# A nanobody against PqqD, round by round

A glutamate on one of the target's helices sits among hydrophobic side chains and faces the backbone of the starting nanobody's CDR2 loop. The target is pyrroloquinoline quinone biosynthesis protein D (PqqD) from Sphingomonadales.

Target sequence: MTDALRKLDDTYSETAIDDEIVLMSLRSGDFFSLQGTARSIWLLIDGSRTRANIVAALAAEYGVEPGAIAPDLDAFVAELQGVGVLAGG

Starting nanobody: EVQLVESGGGVVQPGGSLRLSCVASRITGFPALMAWYRQTPGNQRDWLATIGLLIRIEYADSVKGRFTVSRDNAKNTVYLQMNSLRPEDTALYYCRDEFGGYWGQGTLVTVSS

Predicted structure:
């Protein structure tokens, strides 16, 4: 049983440019730009962090309660799963 | 908390275009799910469009094909490009942080013949 969020590294390529990360889906050829909160979330998904771990880290960064940021994380995770770069969904 | 400020409203002729902006405060980060609504006097706020952080974009049927939502996460800004404007598009336009439940102050769009 594992709660950690998991990137599907063989489904995309990744390029970091300054404060931006660009993903290219190897399945669709689509490009995704990750900046700001999106980039922060992506970097926190390291294979060892659970959803709860990431929510806590974001809440601390923004100075809010975990419950205030959790729906935003869940929505973004769902998008990542939907384009096939994150397991699950 | 998120503070939202809309701008770009004004008076335009039928058939014209306007671009609205909604700048989100960086106090609590940038909200994952943002939306545009509009309101005429005496009516509830009508949903127009929703935009996520990555790929999620949805439109109400009444504006599909005429309005386009976009965002620039480096500027914490969401846009509503409104084309082929009609008198019935006259309303107060709001952006909203959907999960947080926060509204902007609204920006007035008047389409007058």
């Amino acid at each position: 049983m594992t709660d950690a969020l998991r990137k599907l590294d063989d489904t995309y390529s990744e390029t970091a440019i300054d404060d931006e990360i660009v993903l290219m889906s190897l399945r669709s050829g689509d490009f995704f730009s990750l900046q700001g909160t999106a980039r922060s979330i992506w970097l926190l998904i390291d294979g060892s962090r659970t959803r709860a771990n990431i929510v806590a880290a974001l809440a601390a960064e923004y100075g809010v309660e975990p419950g205030a940021i959790a729906p935003d994380l869940d929505a973004f995770v769902a998008e990542l799963q939907g384009v096939g770069v994150l397991a699950g969904g | 908390e998120v503070q939202l400020v809309e701008s770009g409203g004004g008076v335009v002729q039928p058939g014209g275009s306007l671009r609205l902006s909604c700048v989100a405060s960086r106090i609590t980060g940038f909200p994952a799910l943002m939306a545009w609504y509009r309101q005429t006097p005496g009516n509830q706020r009508d949903w127009l469009a929703t935009i996520g952080l990555l790929i999620r974009i949805e439109y109400a049927d009444s504006v599909k094909g005429r309005f386009t939502v976009s965002r620039d996460n480096a500027k914490n800004t969401v846009y509503l490009q409104m084309n082929s404007l009609r008198p019935e598009d006259t309303a107060l336009y709001y952006c909203r942080d959907e999960f947080g439940g926060y509204w902007g102050q609204g920006t007035l769009v008047t389409v007058s013949s």

All structures here are computed, and each change in binding is a model's judgment of the interface, not a measurement. Residues are numbered sequentially along each chain, not by an antibody scheme. Every substitution is made in the nanobody, on the current lead, which is initially the starting design.

## Round 1

In CDR1, Phe30 grazes target Thr37, while Ala32 rests on target Asp72 and hydrogen-bonds to it through its backbone. In what direction, if any, would Phe30Leu + Ala32Pro move predicted binding?

Sharply downward, with no reliable pose. Proline lacks a backbone NH and could break the bond to Asp72, though either substitution may be responsible.

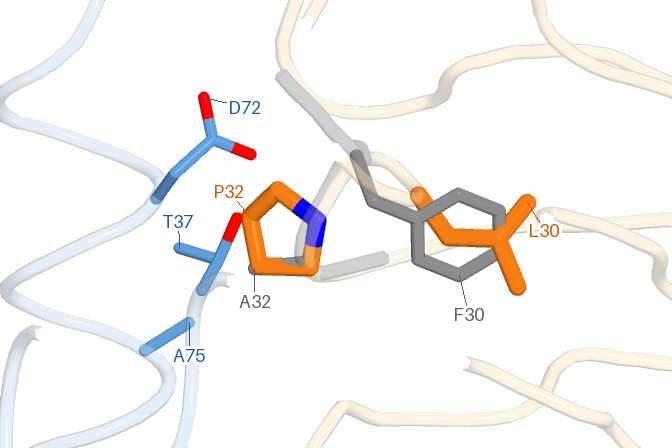
Phe30Leu + Ala32Pro laid onto the earlier pose near target Thr37 and Asp72, with old side chains gray, new ones orange and target residues blue. Here and below, any dashes link polar atoms that lie close in one sampled model; the description keeps to bonds found in a majority of the models.

## Round 2

Gly29 in CDR1 brushes target Tyr62, and Ala32 holds target Asp72. What would you expect Gly29Tyr + Ala32Gly to do to binding strength?

Probably weaken it. Tyr29 packs against target Tyr62 and Ile69, while Gly32 keeps the backbone bond to Asp72 but loses the packing. The lost methyl group or an altered loop shape may outweigh the new contacts.

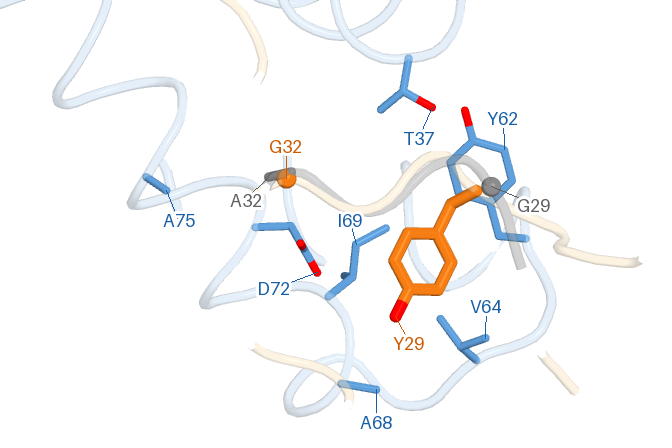
Gly29Tyr + Ala32Gly with target Tyr62, Ile69 and Asp72.

## Round 3

Leu33 in CDR1 hardly reaches target Asp72. Leu54 in CDR2 nestles among target Phe32, Phe76, Glu79, Leu80 and Val83, its backbone bonded to Glu79. True or false: Leu33His + Leu54Lys is predicted to bind less tightly than the current lead.

True, far less tightly, and no dependable pose emerges. Burying a charged lysine in this greasy pocket is a likely cost, although the histidine may contribute.

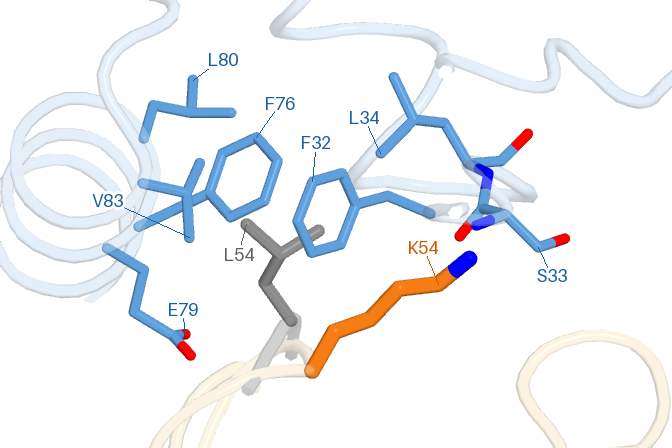
Leu54Lys laid onto the earlier pose among target Phe32, Phe76, Glu79, Leu80 and Val83.

## Round 4

Phe30 skims target Thr37. Leu53 in CDR2 lies on target Phe76, with a backbone bond to Glu79. Does Phe30Trp + Leu53Phe leave the target bound more firmly in the model?

No, much less firmly, and the complex cannot be placed with confidence. Both side chains grow, so crowding is plausible at either position.

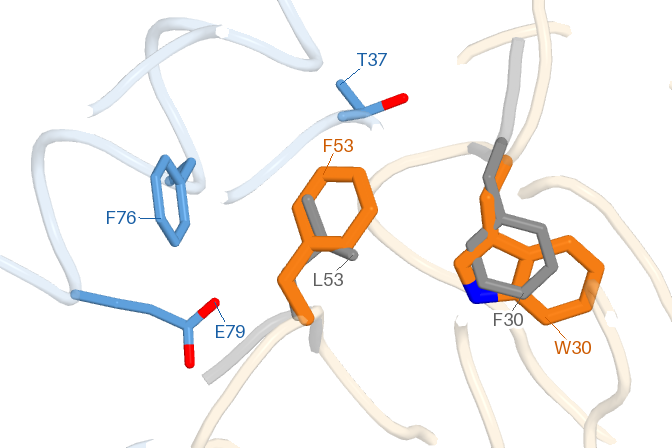
Phe30Trp + Leu53Phe laid onto the earlier pose beside target Thr37, Phe76 and Glu79.

## Round 5

Gly29 lies at the edge of target Tyr62, and Leu54 fills the pocket by target Phe32 and Phe76. Which way, if any, would Gly29Ser + Leu54Tyr move predicted binding?

Steeply downward, without a trustworthy pose. Tyrosine may be too long and polar for the pocket, but this pair cannot separate its effect from the serine's.

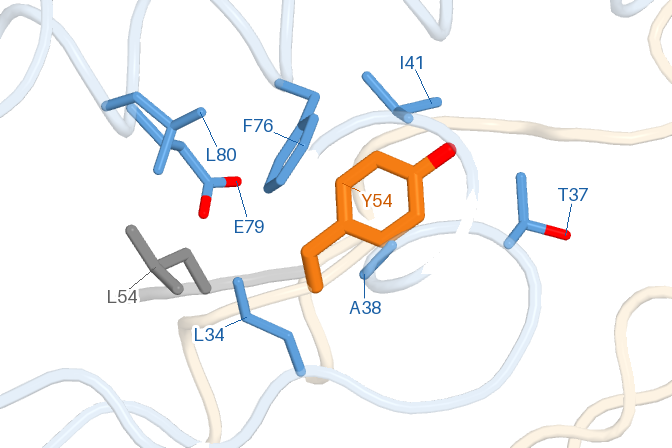
Leu54Tyr with target Leu34, Phe76, Glu79 and Leu80.

## Round 6

In CDR1, Ile27 and Phe30 make only glancing contact with target Tyr62 and Thr37, respectively. What would you expect of Ile27Phe + Phe30Leu?

Probably much weaker binding. Phe27 packs on target Tyr62 and Val64, and binder Thr28 gains contacts with target Thr37, Tyr62 and Ile69. However, Leu30 makes no lasting contact, and binder Phe99 leaves target Asp72. Every replacement of Phe30 has accompanied a large predicted loss, suggesting that it matters more than its light contact implies.

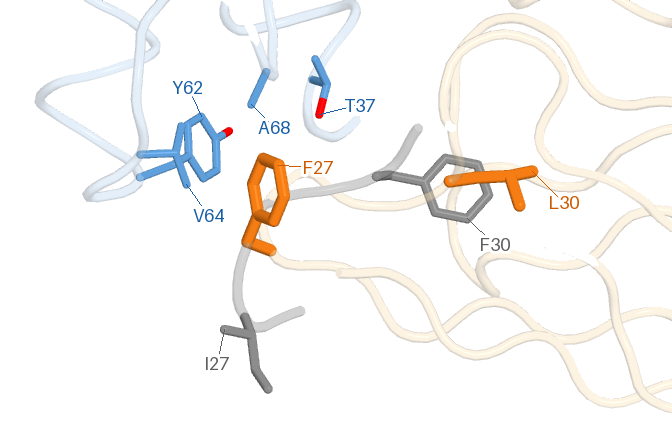
Ile27Phe + Phe30Leu near target Thr37, Tyr62 and Val64.

## Round 7

Leu54 sits against target Phe32, Phe76, Leu80 and Val83 and bonds to Glu79. True or false: Leu54Tyr alone is predicted to bind less tightly than the current lead.

True, by a wide margin, with no credible pose. The tyrosine is therefore damaging even without Ser29. Together with the lysine result, this suggests a pocket suited to a compact, nonpolar side chain.

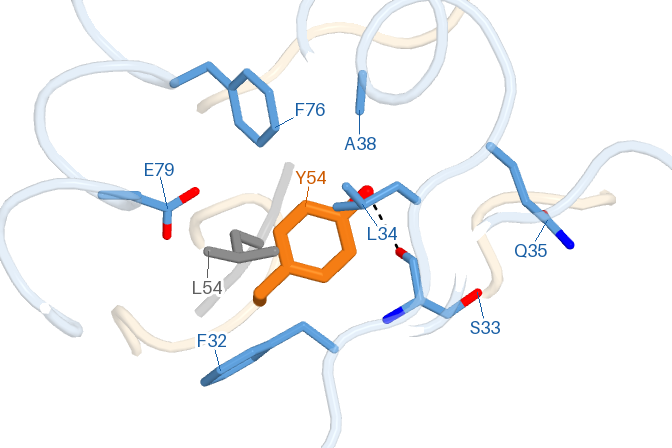
Leu54Tyr with target Phe32, Leu34, Phe76 and Glu79.

## Round 8

Gly52 in CDR2 only just meets target Glu79. Does Gly52Asn give firmer predicted binding?

No, far weaker, and the model finds no convincing pose. Glycine may provide the room or backbone angles that let the following residues line up on Glu79.

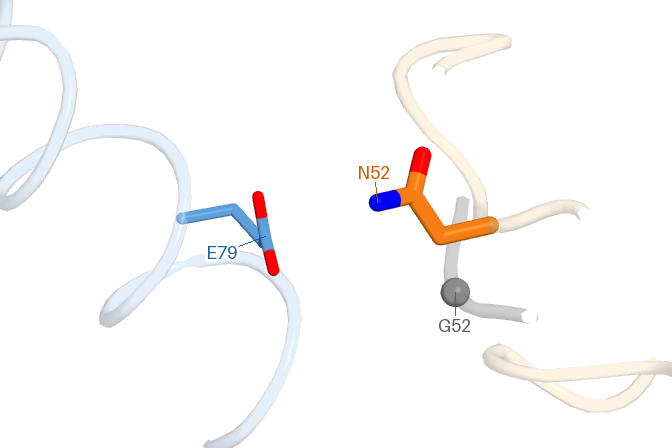
Gly52Asn beside target Glu79.

## Round 9

Leu53 touches target Phe76 and bonds to Glu79, while Phe99 in CDR3 covers target Pro71, Asp72 and Ala75. In what direction would Leu53Phe + Phe99Ala move predicted binding?

Upward, and this becomes the current lead. Phe53 keeps the leucine's contacts and adds target Ala38, while Ala99 retains only Pro71. Binder Arg26 gains a salt bridge to target Asp72, and binder Thr28 engages target Thr37 and Tyr62, though Leu54 slips off target Val83. A larger ring in CDR2 and less bulk in CDR3 may seat the nanobody better. Phe53 is evidently tolerated here, which points suspicion at Trp30 in round 4.

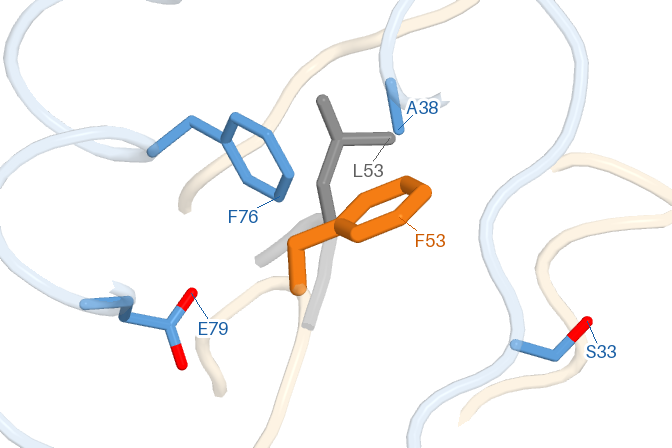
Leu53Phe with target Ala38, Phe76 and Glu79.

## Round 10

Leu33 now grazes target Ala75, and Ala99 rests on target Pro71. What would you expect Leu33Val + Ala99Val to do to binding?

Probably weaken it greatly; no reliable pose remains. The contacts offer little explanation, although both variants that replace Leu33 fare badly, so it may support the loop.

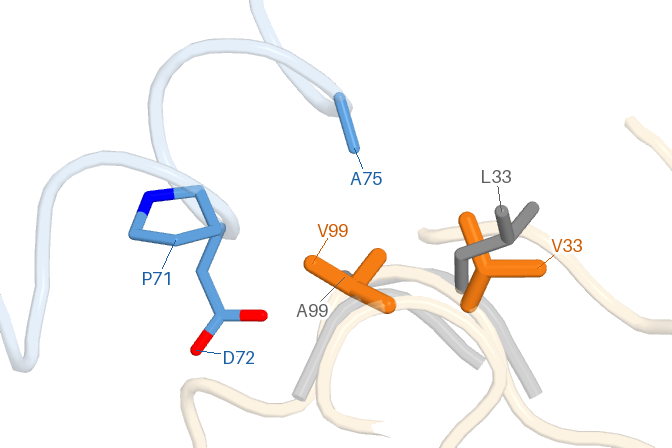
Leu33Val + Ala99Val near target Pro71, Asp72 and Ala75.

## Round 11

Gly29 brushes target Thr37, and Asp97 in CDR3 sits close to the like-charged target Asp72. True or false: Gly29Arg + Asp97Leu is predicted to bind less tightly than the current lead.

True, much less tightly, with the pose left uncertain. Any relief of charge repulsion is apparently outweighed. Tyrosine, serine and arginine at position 29 all appear in losing pairs, so the loop may need glycine there.

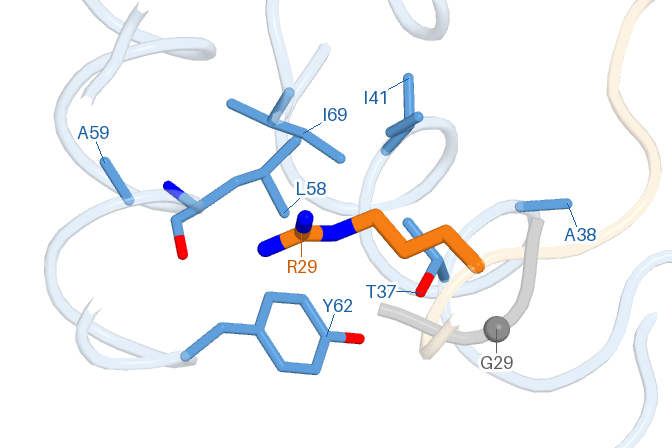
Gly29Arg laid onto the earlier pose near target Thr37, Ile41, Tyr62 and Ile69.

## Round 12

Gly100 in CDR3 scarcely touches target Pro71. Does Gly100Arg leave the target bound more firmly in the model?

No, less firmly. Arg100 packs on Pro71, hydrogen-bonds to the backbone of target Ala68 and forms a salt bridge with target Asp72. Meanwhile binder Arg26 loses its own bridge to Asp72, so in this setting the arginines may be competing for one partner.

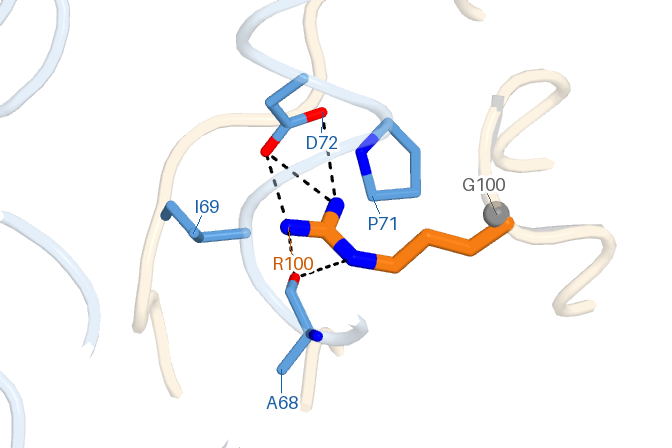
Gly100Arg with target Ala68, Pro71 and Asp72.

## Round 13

Ile55 in CDR2 lies against target Phe32 and bonds to Glu79 through its backbone, while Ala99 touches target Pro71. Which way would Ile55Phe + Ala99Phe move predicted binding?

Far downward, leaving no dependable pose. The starting design accommodates Phe99, so the ring at position 55 is a suspect, but Phe99 might also fit poorly in the current lead.

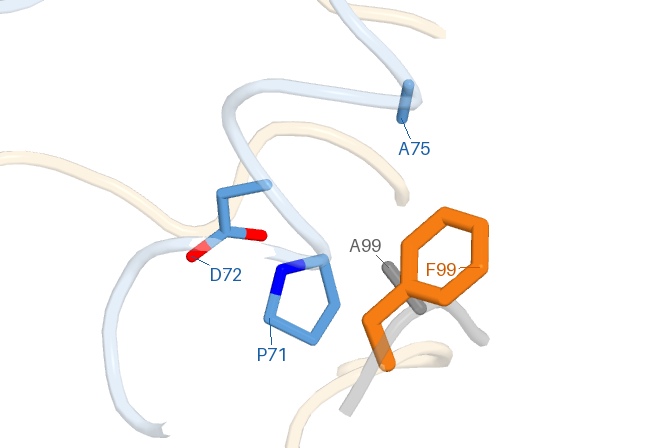
Ala99Phe near target Pro71, Asp72 and Ala75.

## Round 14

Gly52 still makes faint contact with target Glu79. What would you expect Gly52Tyr to do to binding strength?

Probably reduce it severely, again without a convincing pose. Asparagine and tyrosine each do harm alone, which suggests that the loop has little room for a side chain here.

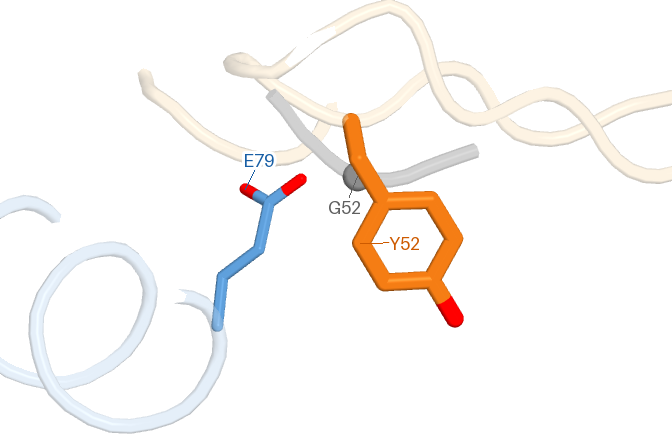
Gly52Tyr beside target Glu79.

## Round 15

Pro31 in CDR1 lightly touches target Asp72. True or false: Pro31Met is predicted to bind less tightly than the current lead.

False; it is predicted to bind more tightly and takes over as the current lead. Met31 itself still only grazes Asp72, though binder Ala99 now packs against that residue. The contacts explain little, but removing proline frees a backbone NH and may let the loop settle.

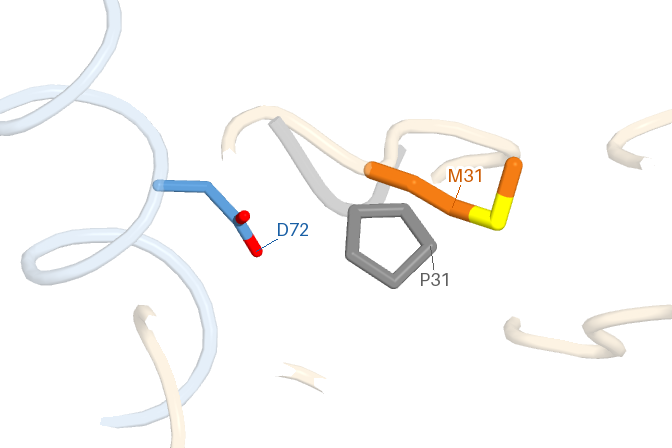
Pro31Met beside target Asp72.

## Round 16

Gly52 skims target Glu79. Phe53 packs on target Ala38 and Phe76, with a backbone bond to Glu79. Does Gly52Asn + Phe53Asp give firmer predicted binding?

No, weaker. Asn52 presses on Glu79, and Asp53 keeps only Phe76. Binder residues 53 to 55 lose their backbone bonds to Glu79, and binder Arg26 loses a hydrogen bond to target Ala68. New contacts, including a salt bridge from binder Arg56 to target Asp30, apparently cannot compensate. A displaced loop and an acid placed near Glu79 are both plausible costs.

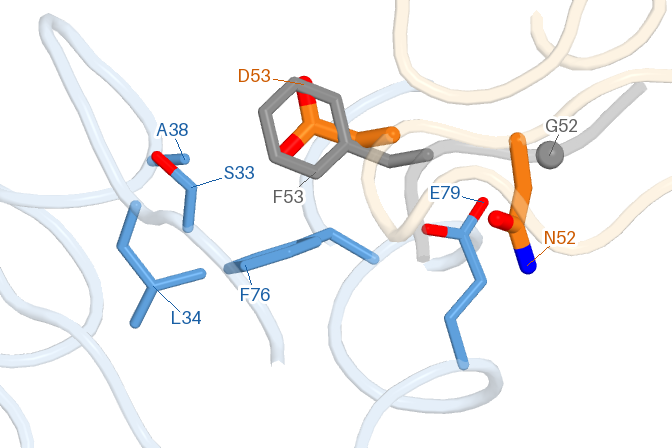
Gly52Asn + Phe53Asp with target Ala38, Phe76 and Glu79.

## Round 17

Ile27 now packs on target Tyr62, while Gly100 hardly meets target Pro71. In what direction would Ile27Val + Gly100Arg move predicted binding?

Upward, and the pair is carried forward. Val27 stays on Tyr62, and Arg100 engages target Ala68, Pro71 and Asp72 as in round 12. Binder Arg26 lets go of Ala68 and Asp72, and Thr28 loses its bond to target Thr37. This time, however, binder Phe30 packs on target Tyr62 and Ile69 and bonds to Asp72 through its backbone. Val27, the previously added Met31, or both may let CDR1 reseat so that the arginine pays off.

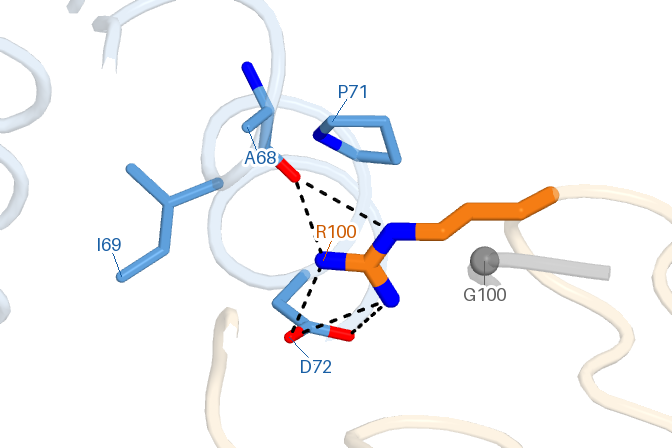
Gly100Arg with target Ala68, Ile69, Pro71 and Asp72.

## Round 18

In CDR2, Gly52 borders target Glu79, and Ile57 has no consistent target contact. What would you expect of Gly52Tyr + Ile57Thr?

Probably a large loss of binding. Tyr52 packs on Glu79, while Thr57 stays clear of the target. Binder Arg56 loses its hold on Glu79, and Phe30 comes off target Tyr62. As in round 16, a side chain at position 52 seems to disturb the loop's backbone bonds.

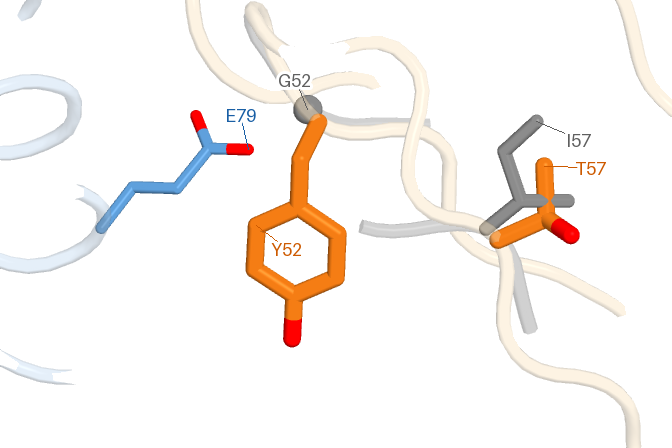
Gly52Tyr + Ile57Thr near target Glu79.

## Round 19

Val27 rests on target Tyr62. Ile55 packs on target Asp30 and Phe32, its backbone bonded to Glu79. True or false: Val27Ile + Ile55Gly is predicted to bind less tightly than the current lead.

True. Ile27 merely brushes target Tyr62 and Val64, Gly55 only grazes Glu79, and binder Arg56 loses its backbone bond to Glu79. Isoleucine's packing may help anchor CDR2, though the reversal at position 27 could share the blame.

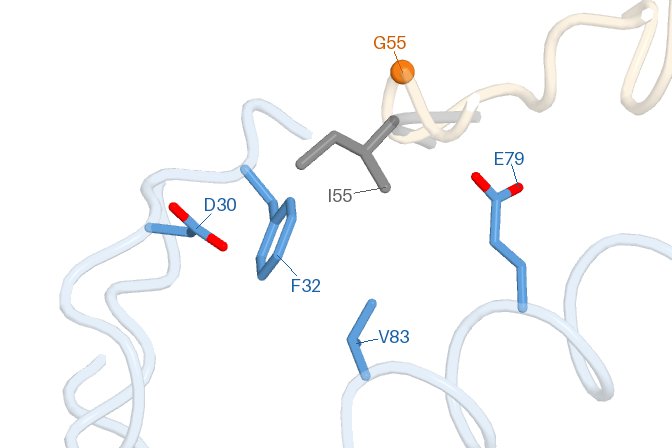
Ile55Gly with target Asp30, Phe32, Glu79 and Val83.

## What this target wants

The best design comes from round 17 and carries Ile27Val + Pro31Met + Leu53Phe + Phe99Ala + Gly100Arg. It is predicted to bind far better than the start, with a confidently modelled interface.

Final nanobody: EVQLVESGGGVVQPGGSLRLSCVASRVTGFMALMAWYRQTPGNQRDWLATIGFLIRIEYADSVKGRFTVSRDNAKNTVYLQMNSLRPEDTALYYCRDEARGYWGQGTLVTVSS

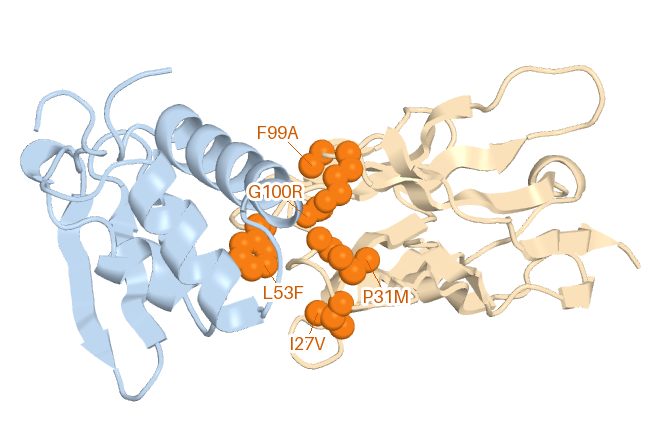
The final complex, with the target pale blue, the nanobody pale orange and side chains that differ from the start as orange spheres.

The predictions favor meeting the target's key acidic residues with backbone hydrogen bonds, surrounded by hydrophobic packing. Binder residues 53 to 56 hold target Glu79, while residues 30 to 32 hold target Asp72.

In CDR2, they favor side-chain-free Gly52, aromatic Phe53 against target Thr37, Ala38 and Phe76, and aliphatic Leu54 in the pocket lined by target Phe32, Phe76, Leu80 and Val83. Branched Ile55 covers target Asp30 and Phe32.

In CDR1, they favor small, hydrophobic Val27 on target Tyr62, Phe30 against target Ile41, Tyr62 and Ile69, methionine over proline at 31, and keeping Gly29, Ala32 and Leu33. In CDR3, small Ala99 rests on target Pro71, and Arg100 pairs with target Asp72, though the arginine is favored only alongside Val27 and Met31.

The clearest things to avoid are a side chain at position 52 and tyrosine at 54. Evidence from paired substitutions also argues against charge at 53 or 54 and against replacing Phe30 or Ile55. Extra contacts are a poor guide when they come at the expense of the backbone bonds to target Glu79.